Researcher: The target is a DUF5050 domain-containing protein from Lachnoclostridium phytofermentans.

Target sequence: MIATDLPLTEEYGYLIRYFIYKDKILYIDEKDNNKIYIMNNDGTEKKELIDINVESMLISEDGTIYTVSRTFEEGMIIQTFNMDGEQLKTILSGRRYNYQLLGLVDDYIYYYDDQGEGNGETGRIKIDGTGNEILGIKLEE

Starting nanobody, numbered sequentially: QVQLQESGGGLVQAGGSLRLSCAVSGIRIRNKALYWYRQAPGKQRELVAIIYVFSTTMYADSAKGRFTISRDNTKNTVYLQMDNLKPEDTAVYYCNALYRDDEYWGQGTQVTVSS

Predicted complex (target, then binder):
């Protein structure tokens, strides 16, 4: 377990930056444009896995990596990758969205609709991109 | 009741600079993503610059290195500093705020760059 050693920044203080999947550790390296890196659980064989600017990620039990990123052309993008770093699908994109991933339960992605300064609301969307809805549950500051 | 009002446009020679302002009333910009678009005669409106809630900025290729978007949350105003202007920057410039299902536009300010 390395939870007590996880780096946090003021911008991402409520986001998990390190993730364990089987014998691997994945992490978002904010010193390298928020790319996702992967290494063995003993720290060996570290390499770049996904070369996008990742703001938030989760890993499902089957090894699907869910990410939130941004581009100029598409705005916020929720997309998935496999453990080899290959893109699988895009779930949602648009400039109107500013989500941070909270969890995966059944076929839903739960997210925080981040409005800065702790003023967001909880929502969810199905992994097929349908059923996007705000749940009206606010996170405490 | 939400109003976005652009100002600072005008006529300028190539190589010159202008600073556009977008004064916002009726909502706070502090936690919003804000945008500058432009539309040249006979062309589609195009996105020029974005500033996000965490102050991350992004620019169209045509603006990168010459334009700077910024904001002043206490004045509830977003800015576009435009340097080294070129005739192809001639357009009406619009500010825009987008949040969930709500979208707000200003009425635009004309920028004309003479050669």
């Amino acid at each position: 377990m390395i939870a007590t050693d996880l780096p946090l920044t003021e911008e991402y203080g409520y986001l998990i930056r390190y993730f364990i999947y089987k014998d691997k550790i994945l992490y978002i390296d904010e010193k390298d444009n928020n790319k996702i890196y992967i290494m063995n659980n003993d720290g060996t064989e570290k390499k770049e896995l996904i070369d996008i600017n990742v703001e938030s990620m989760l890993i499902s039990e089957d090894g699907t990596i869910y990410t939130v990123s941004r581009t100029f052309e598409e705005g916020m993008i929720i997309q998935t990758f496999n453990m080899d770093g290959e893109q699988l699908k895009t779930i949602l994109s648009g400039r109107r969205y500013n989500y941070q991933l909270l969890g995966l339960v059944d076929d839903y992605i739960y997210y925080y609709d981040d409005q800065g300064e702790g003023n967001g609301e909880t929502g969810r969307i199905k992994i097929d991109g349908t059923g996007n809805e705000i749940l009206g549950i606010k996170l405490e500051e | 009741q939400v109003q976005l009002q652009e100002s600072g446009g005008g006529l300028v020679q190539a190589g010159g600079s202008l600073r556009l302002s977008c004064a916002v009333s009726g909502i706070r910009i502090r936690n919003k993503a804000l945008y500058w678009y432009r539309q040249a005669p006979g062309k589609q409106r195009e996105l020029v610059a974005i500033i996000y809630v965490f102050s991350t900025t992004m620019y169209a290729d045509s603006a990168k290195g010459r334009f700077t978007i910024s904001r002043d949350n206490t004045k509830n105003t977003v800015y576009l500093q435009m340097d080294n202007l070129k005739p192809e920057d001639t357009a009406v410039y619009y500010c825009n705020a987008l949040y969930r299902d709500d979208e707000y536009w200003g009425q635009g300010t004309q920028v004309t760059v003479s050669s």

Modeller: All structures and effects here are computed rather than measured, with each outcome resting on how a predicted interface is rated.

Researcher: What does R100I do in the binder's CDR3?

Modeller: Predicted binding is weaker. Binder R100 forms salt bridges with target D113 and E121, lies against I134 and makes a backbone hydrogen bond to R96. Isoleucine cannot pair with those acids, which probably explains the loss, although the variant has no reliable pose to inspect. The starting design remains the incumbent.

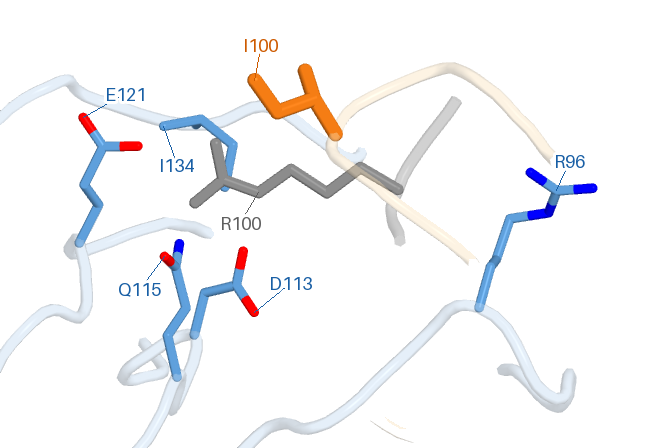
R100I is overlaid on the earlier pose near target R96, D113, E121 and I134, with the old side chain gray, the new one orange and target residues blue. In every panel, a dashed line is a polar contact in that particular model; a bond that most other predictions lack is treated as absent in the text.

Researcher: How about R30D+N31G+Y59D?

Modeller: The calculation disfavors it. In CDR1, R30 forms a salt bridge with target E117 and N31 rests against target Q115, while Y59 in CDR2 only grazes target F72. The new arrangement is uncertain. Aspartate could repel E117 and glycine removes a contacting side chain, but these effects cannot be separated.

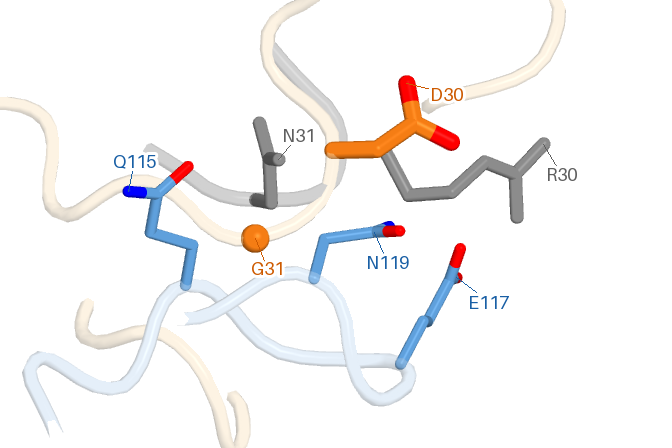
N31G and R30D are overlaid on the earlier pose beside target Q115, E117 and N119.

Researcher: And L98Q+R100Q, both in CDR3?

Modeller: That pair is predicted to destabilize the complex. Binder L98 lies against target R95 and R96, whose long hydrocarbon stems can suit a nonpolar partner. Glutamine makes that spot more polar, and at position 100 it removes the charge facing target D113 and E121. Either could hurt, though no dependable structure shows how.

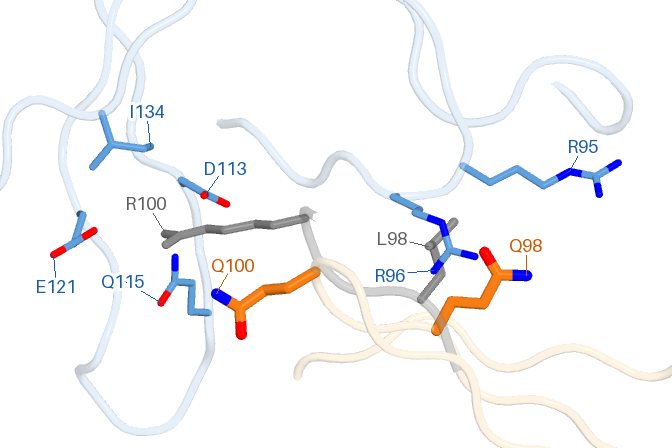
L98Q+R100Q is shown with target R95, R96, D113 and E121.

Researcher: What happens with M58L in CDR2?

Modeller: It is predicted to be damaging. Binder M58 stretches across target R70, T71 and F72. The variant cannot be placed with confidence, but since leucine is also hydrophobic, I suspect shape matters: a flexible, unbranched chain may follow this surface better than a shorter, branched one.

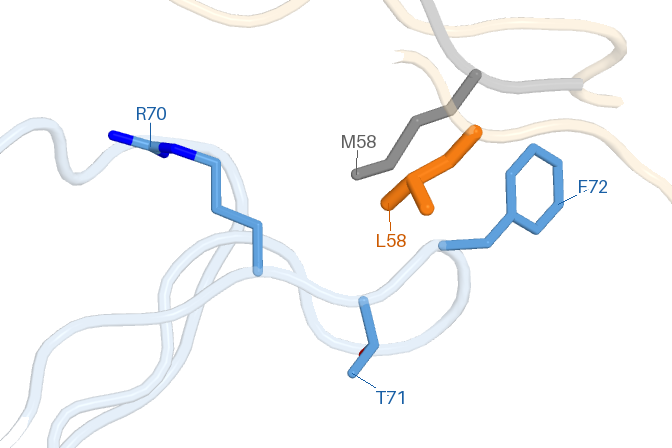
M58L is shown beside target R70, T71 and F72.

Researcher: What about Y35F+Y52W?

Modeller: Predicted binding is stronger, and this becomes the incumbent. In CDR1, F35 still lies against target R95 but gives up tyrosine's hydrogen bond to its backbone. In CDR2, W52 keeps the contact with target R70 and also reaches G75. The binder shifts, so N31 loses its packing against target Q115, and R100 loses target D113 and I134. The broader ring may outweigh these losses, but neither edit is tested alone.

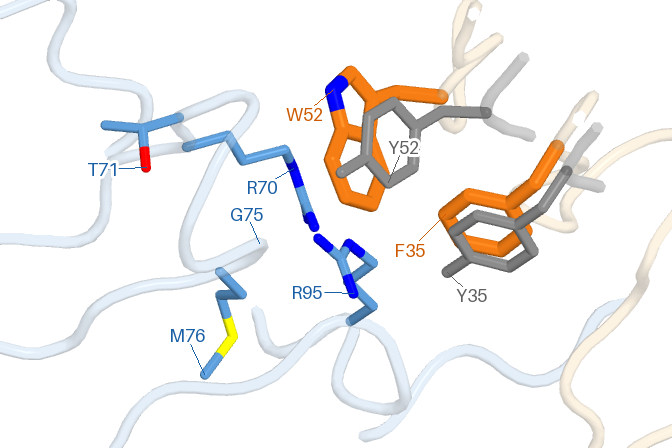
Y35F+Y52W is shown with target R70, G75 and R95.

Researcher: From there, what does N31Y+W52V+Y99N do?

Modeller: It is strongly disfavored by the calculation. In the incumbent, N31 only brushes target N98, D114 and G116, and Y99 in CDR3 is just in touch with target Q115. W52 has firmer contacts, with target R70 and G75, which a small valine would struggle to cover. That is one plausible cause, but no trustworthy pose emerges and the other edits may contribute.

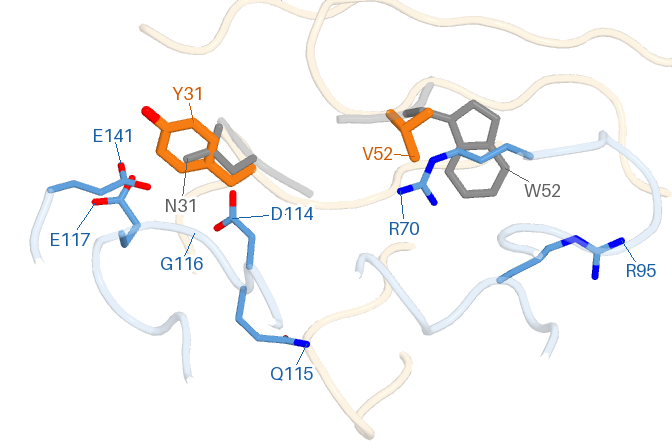
W52V and N31Y are overlaid on the earlier pose near target R70, R95, D114 and G116.

Researcher: And L98N by itself?

Modeller: Predicted binding weakens. The binder's leucine rests against target R95 and R96, whereas asparagine holds no consistent contact. Binder D101 gains a salt bridge with target R96, apparently too little to compensate. This suggests that position 98 benefits from a nonpolar side chain long enough to reach both arginines.

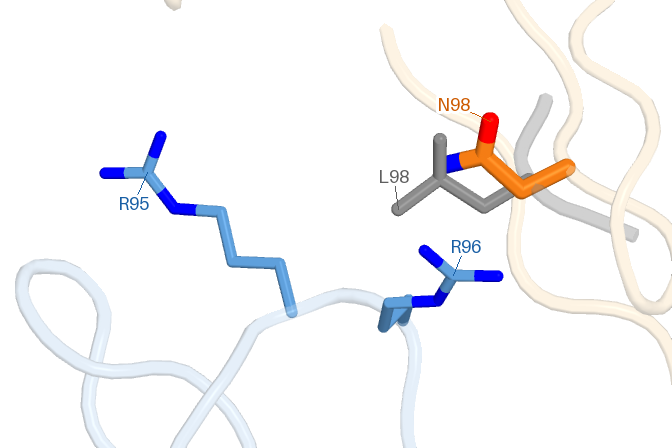
L98N is shown next to target R95 and R96.

Researcher: How does K32T+E103Q fare?

Modeller: It is predicted to destabilize the complex greatly. K32 in CDR1 lies along target Q115 and hydrogen bonds to its backbone, while E103 in CDR3 only skims target R96. Threonine probably lacks lysine's reach, and glutamine removes a negative charge near an arginine. Both explanations are inferences, since the variant's placement is unresolved.

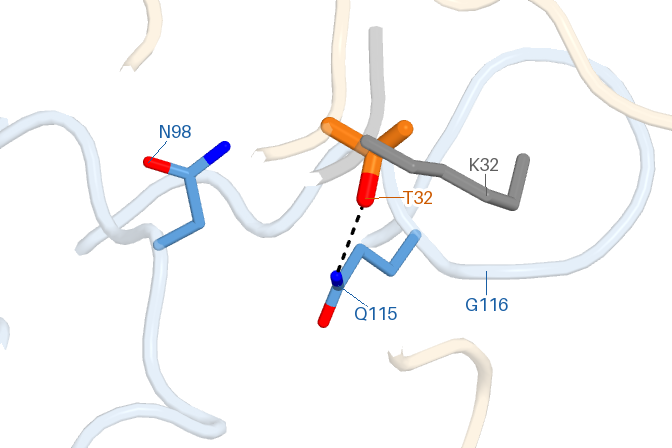
K32T is shown with target N98, Q115 and G116.

Researcher: What does I50F do in CDR2?

Modeller: Predicted binding is much weaker. Binder I50 meets target F72, as do M58 and the framework residues L47 and A60. With that ring already surrounded, a bulkier phenylalanine may crowd the hydrophobic cluster, though there is no reliable structure to confirm a clash.

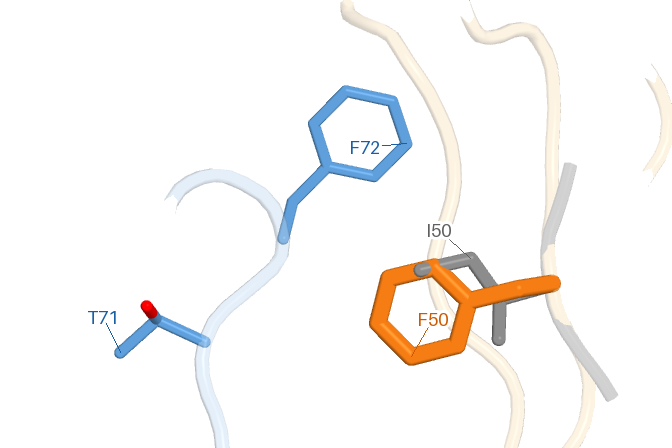
I50F is shown beside target T71 and F72.

Researcher: What about M58S+Y99F+R100L?

Modeller: The calculation disfavors it heavily and settles on no clear pose. Serine is probably too small to replace M58 across target R70, T71 and F72. In this incumbent, R100 has a salt bridge to target E121 and backbone hydrogen bonds to R96 and Q115, and leucine cannot supply that charge. Y99 touches target Q115 only lightly, and the effect of removing its hydroxyl is hidden among the other edits.

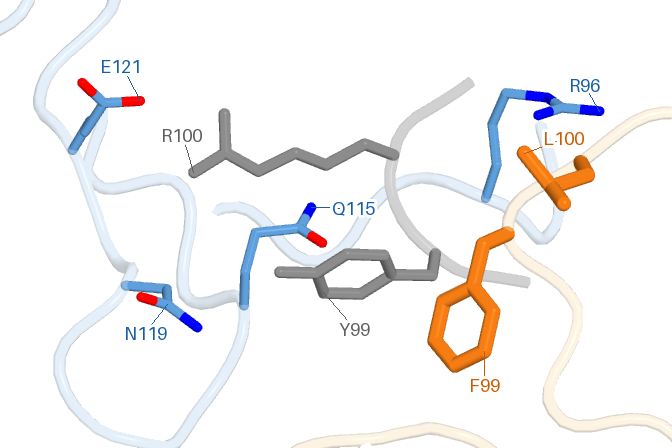
R100L and Y99F are overlaid on the earlier pose near target R96, Q115 and E121.

Researcher: And F35Y+L98V+D102E?

Modeller: That combination is predicted to be very damaging. F35Y restores a hydroxyl beside target R95, L98V shortens the side chain resting on target R95 and R96, and D102E lengthens a CDR3 acid that hardly meets R96. Lost reach at position 98 would agree with L98N, but the new contacts are uncertain and no edit is isolated.

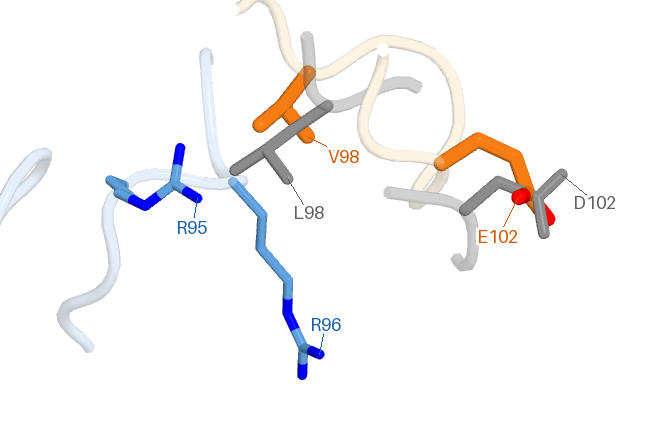
L98V and D102E are shown with target R95 and R96.

Researcher: What happens with F54G in CDR2?

Modeller: Predicted binding is much stronger, making this the incumbent. F54 only grazes target Q100, and glycine has no lasting contact of its own. The binder repositions, however: N31 and V53 now meet target Q115, and Y99 hydrogen bonds to target D113, while R28 loses a salt bridge with target E117. Removing a bulky, little-used ring, or freeing the backbone, may let neighboring residues settle better.

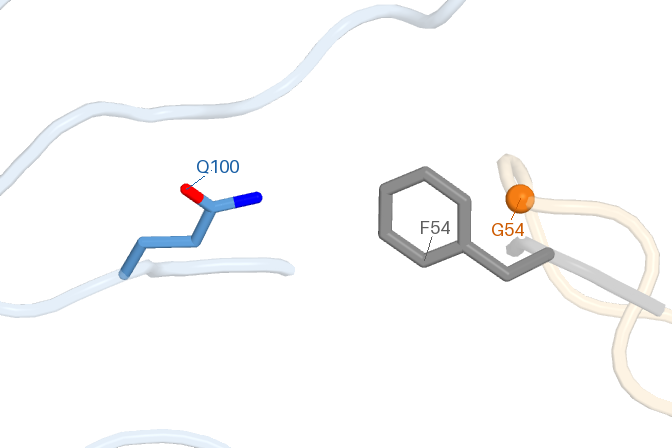
F54G is shown near target Q100.

Researcher: On that background, how does R28T+Y99F+E103D do?

Modeller: It is favored by the calculation, and all three edits carry forward. Position 28 in CDR1 has no persistent contact before or after. F99 stays against target Q115 but loses tyrosine's hydrogen bonds to D113 and Q115. D103 gives up the salt bridge E103 had with target R96, and a backbone-to-backbone hydrogen bond between binder R100 and target R96 also goes. These contacts do not explain the gain.

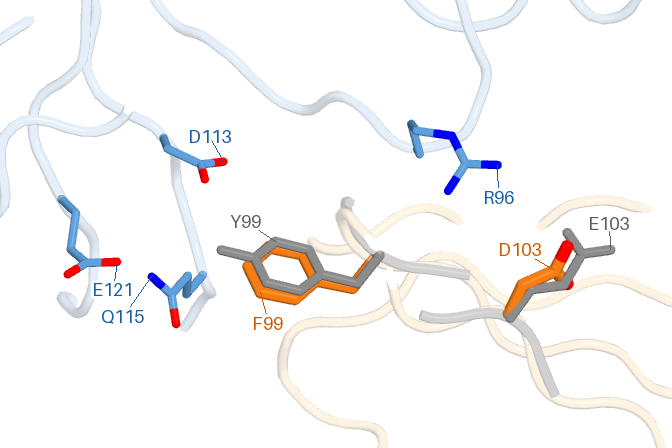
Y99F and E103D are shown with target R96, D113, Q115 and E121.

Researcher: What about T56I+R100L?

Modeller: A large destabilization is predicted. In CDR2, I56 reaches target N53 and R70, where threonine had no regular partner. L100 retains a backbone hydrogen bond to target R96, but loses the D113 and E121 salt bridges and the I134 contact. The pose moves and trades contacts elsewhere, with W52, for example, leaving target R95 and gaining M76. The added packing seems unable to replace the charge pairing.

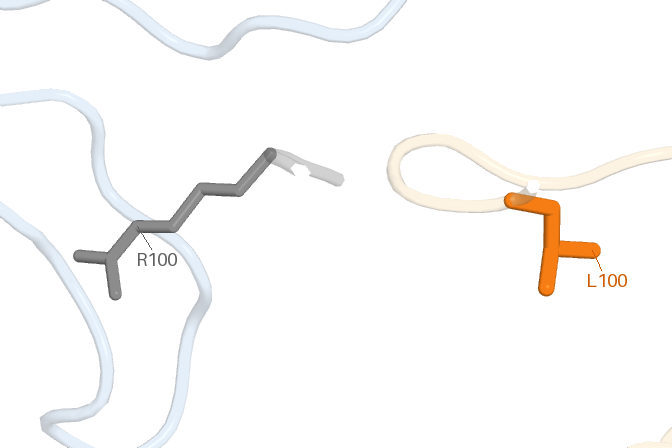
R100L is shown with the old binder overlaid on the new pose and no target residue close enough to draw.

Researcher: And V53R+R100L?

Modeller: Predicted binding is far weaker here too. V53 in CDR2 lies against target N98 and Q115, whereas arginine forms a salt bridge with target D114. L100 contacts target Q115 in place of R96, D113, E121 and I134. As the binder shifts, T28 gains a hydrogen bond to target E117, but N31 and F99 lose their packing against target Q115. A salt bridge elsewhere apparently does not substitute for those of R100.

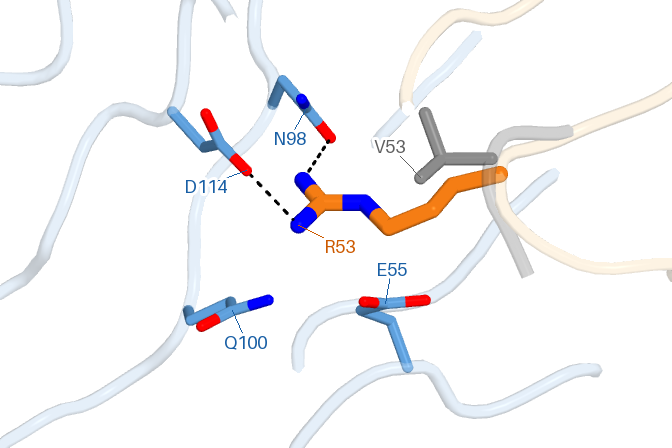
V53R is shown near target E55, N98, Q100 and D114, with the old binder overlaid on the new pose.

Researcher: What does V53R+T56I give?

Modeller: It is predicted to be tolerated, with essentially no change, so the incumbent stays. R53 exchanges valine's contacts for salt bridges with target E55 and D114 and a hydrogen bond to target Q100, but sits near the like charge of R70. I56 only brushes target E55 and R70. In the shifted pose, CDR1 gains hydrogen bonds, while N31 loses its packing against target Q115 and R100 its bridge to target D113. Gains and losses may cancel. The result also points to R100L as the likely problem in the previous two variants.

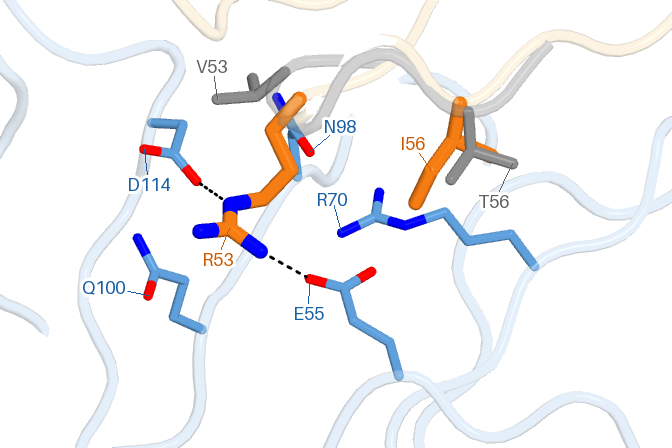
V53R+T56I is shown near target E55, R70, Q100 and D114, with the old binder overlaid on the new pose.

Researcher: Which design is best overall?

Modeller: The one carrying R28T+Y35F+Y52W+F54G+Y99F+E103D. Its interface is modelled confidently, and its predicted binding is much stronger than the starting design's.

Final sequence: QVQLQESGGGLVQAGGSLRLSCAVSGITIRNKALFWYRQAPGKQRELVAIIWVGSTTMYADSAKGRFTISRDNTKNTVYLQMDNLKPEDTAVYYCNALFRDDDYWGQGTQVTVSS

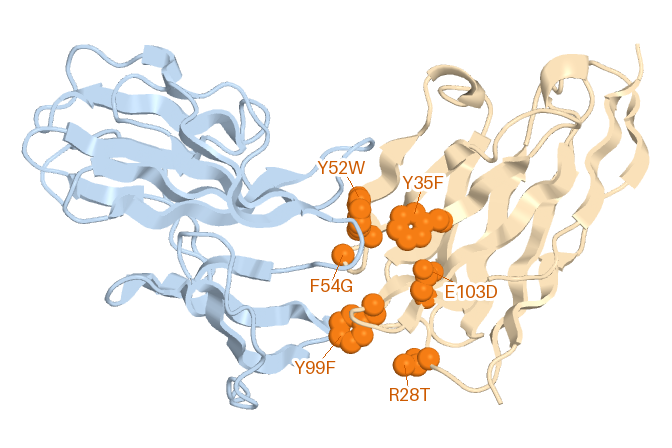
The final complex is shown with the target pale blue, the binder pale orange and side chains that differ from the start as orange spheres.

Researcher: What does this target want from a binder?

Modeller: The predictions favor closely fitted hydrophobic contacts alongside specific charge pairs. Binder L47, I50, M58 and A60 surround target F72. W52 covers target R70, G75 and R95, F35 meets R95, and L98 spans R95 and R96, with framework Y37 adding a hydrogen bond to R95. Binder N31, V53 and F99 gather around target Q115.

The calculation prefers arginine at binder position 100, facing target D113 and E121, and glycine over phenylalanine at 54. Keeping binder R30 opposite target E117, and keeping K32, also looks advantageous, though that evidence comes from combined edits, as does the support for F35, W52 and F99.

The predictions argue against removing the charge at 100, putting an aromatic ring at 50, swapping methionine for leucine at 58, or making 98 shorter or polar. They also favor judging the whole pose, since an extra salt bridge need not help and a residue with almost no contact can change how the rest of the binder sits.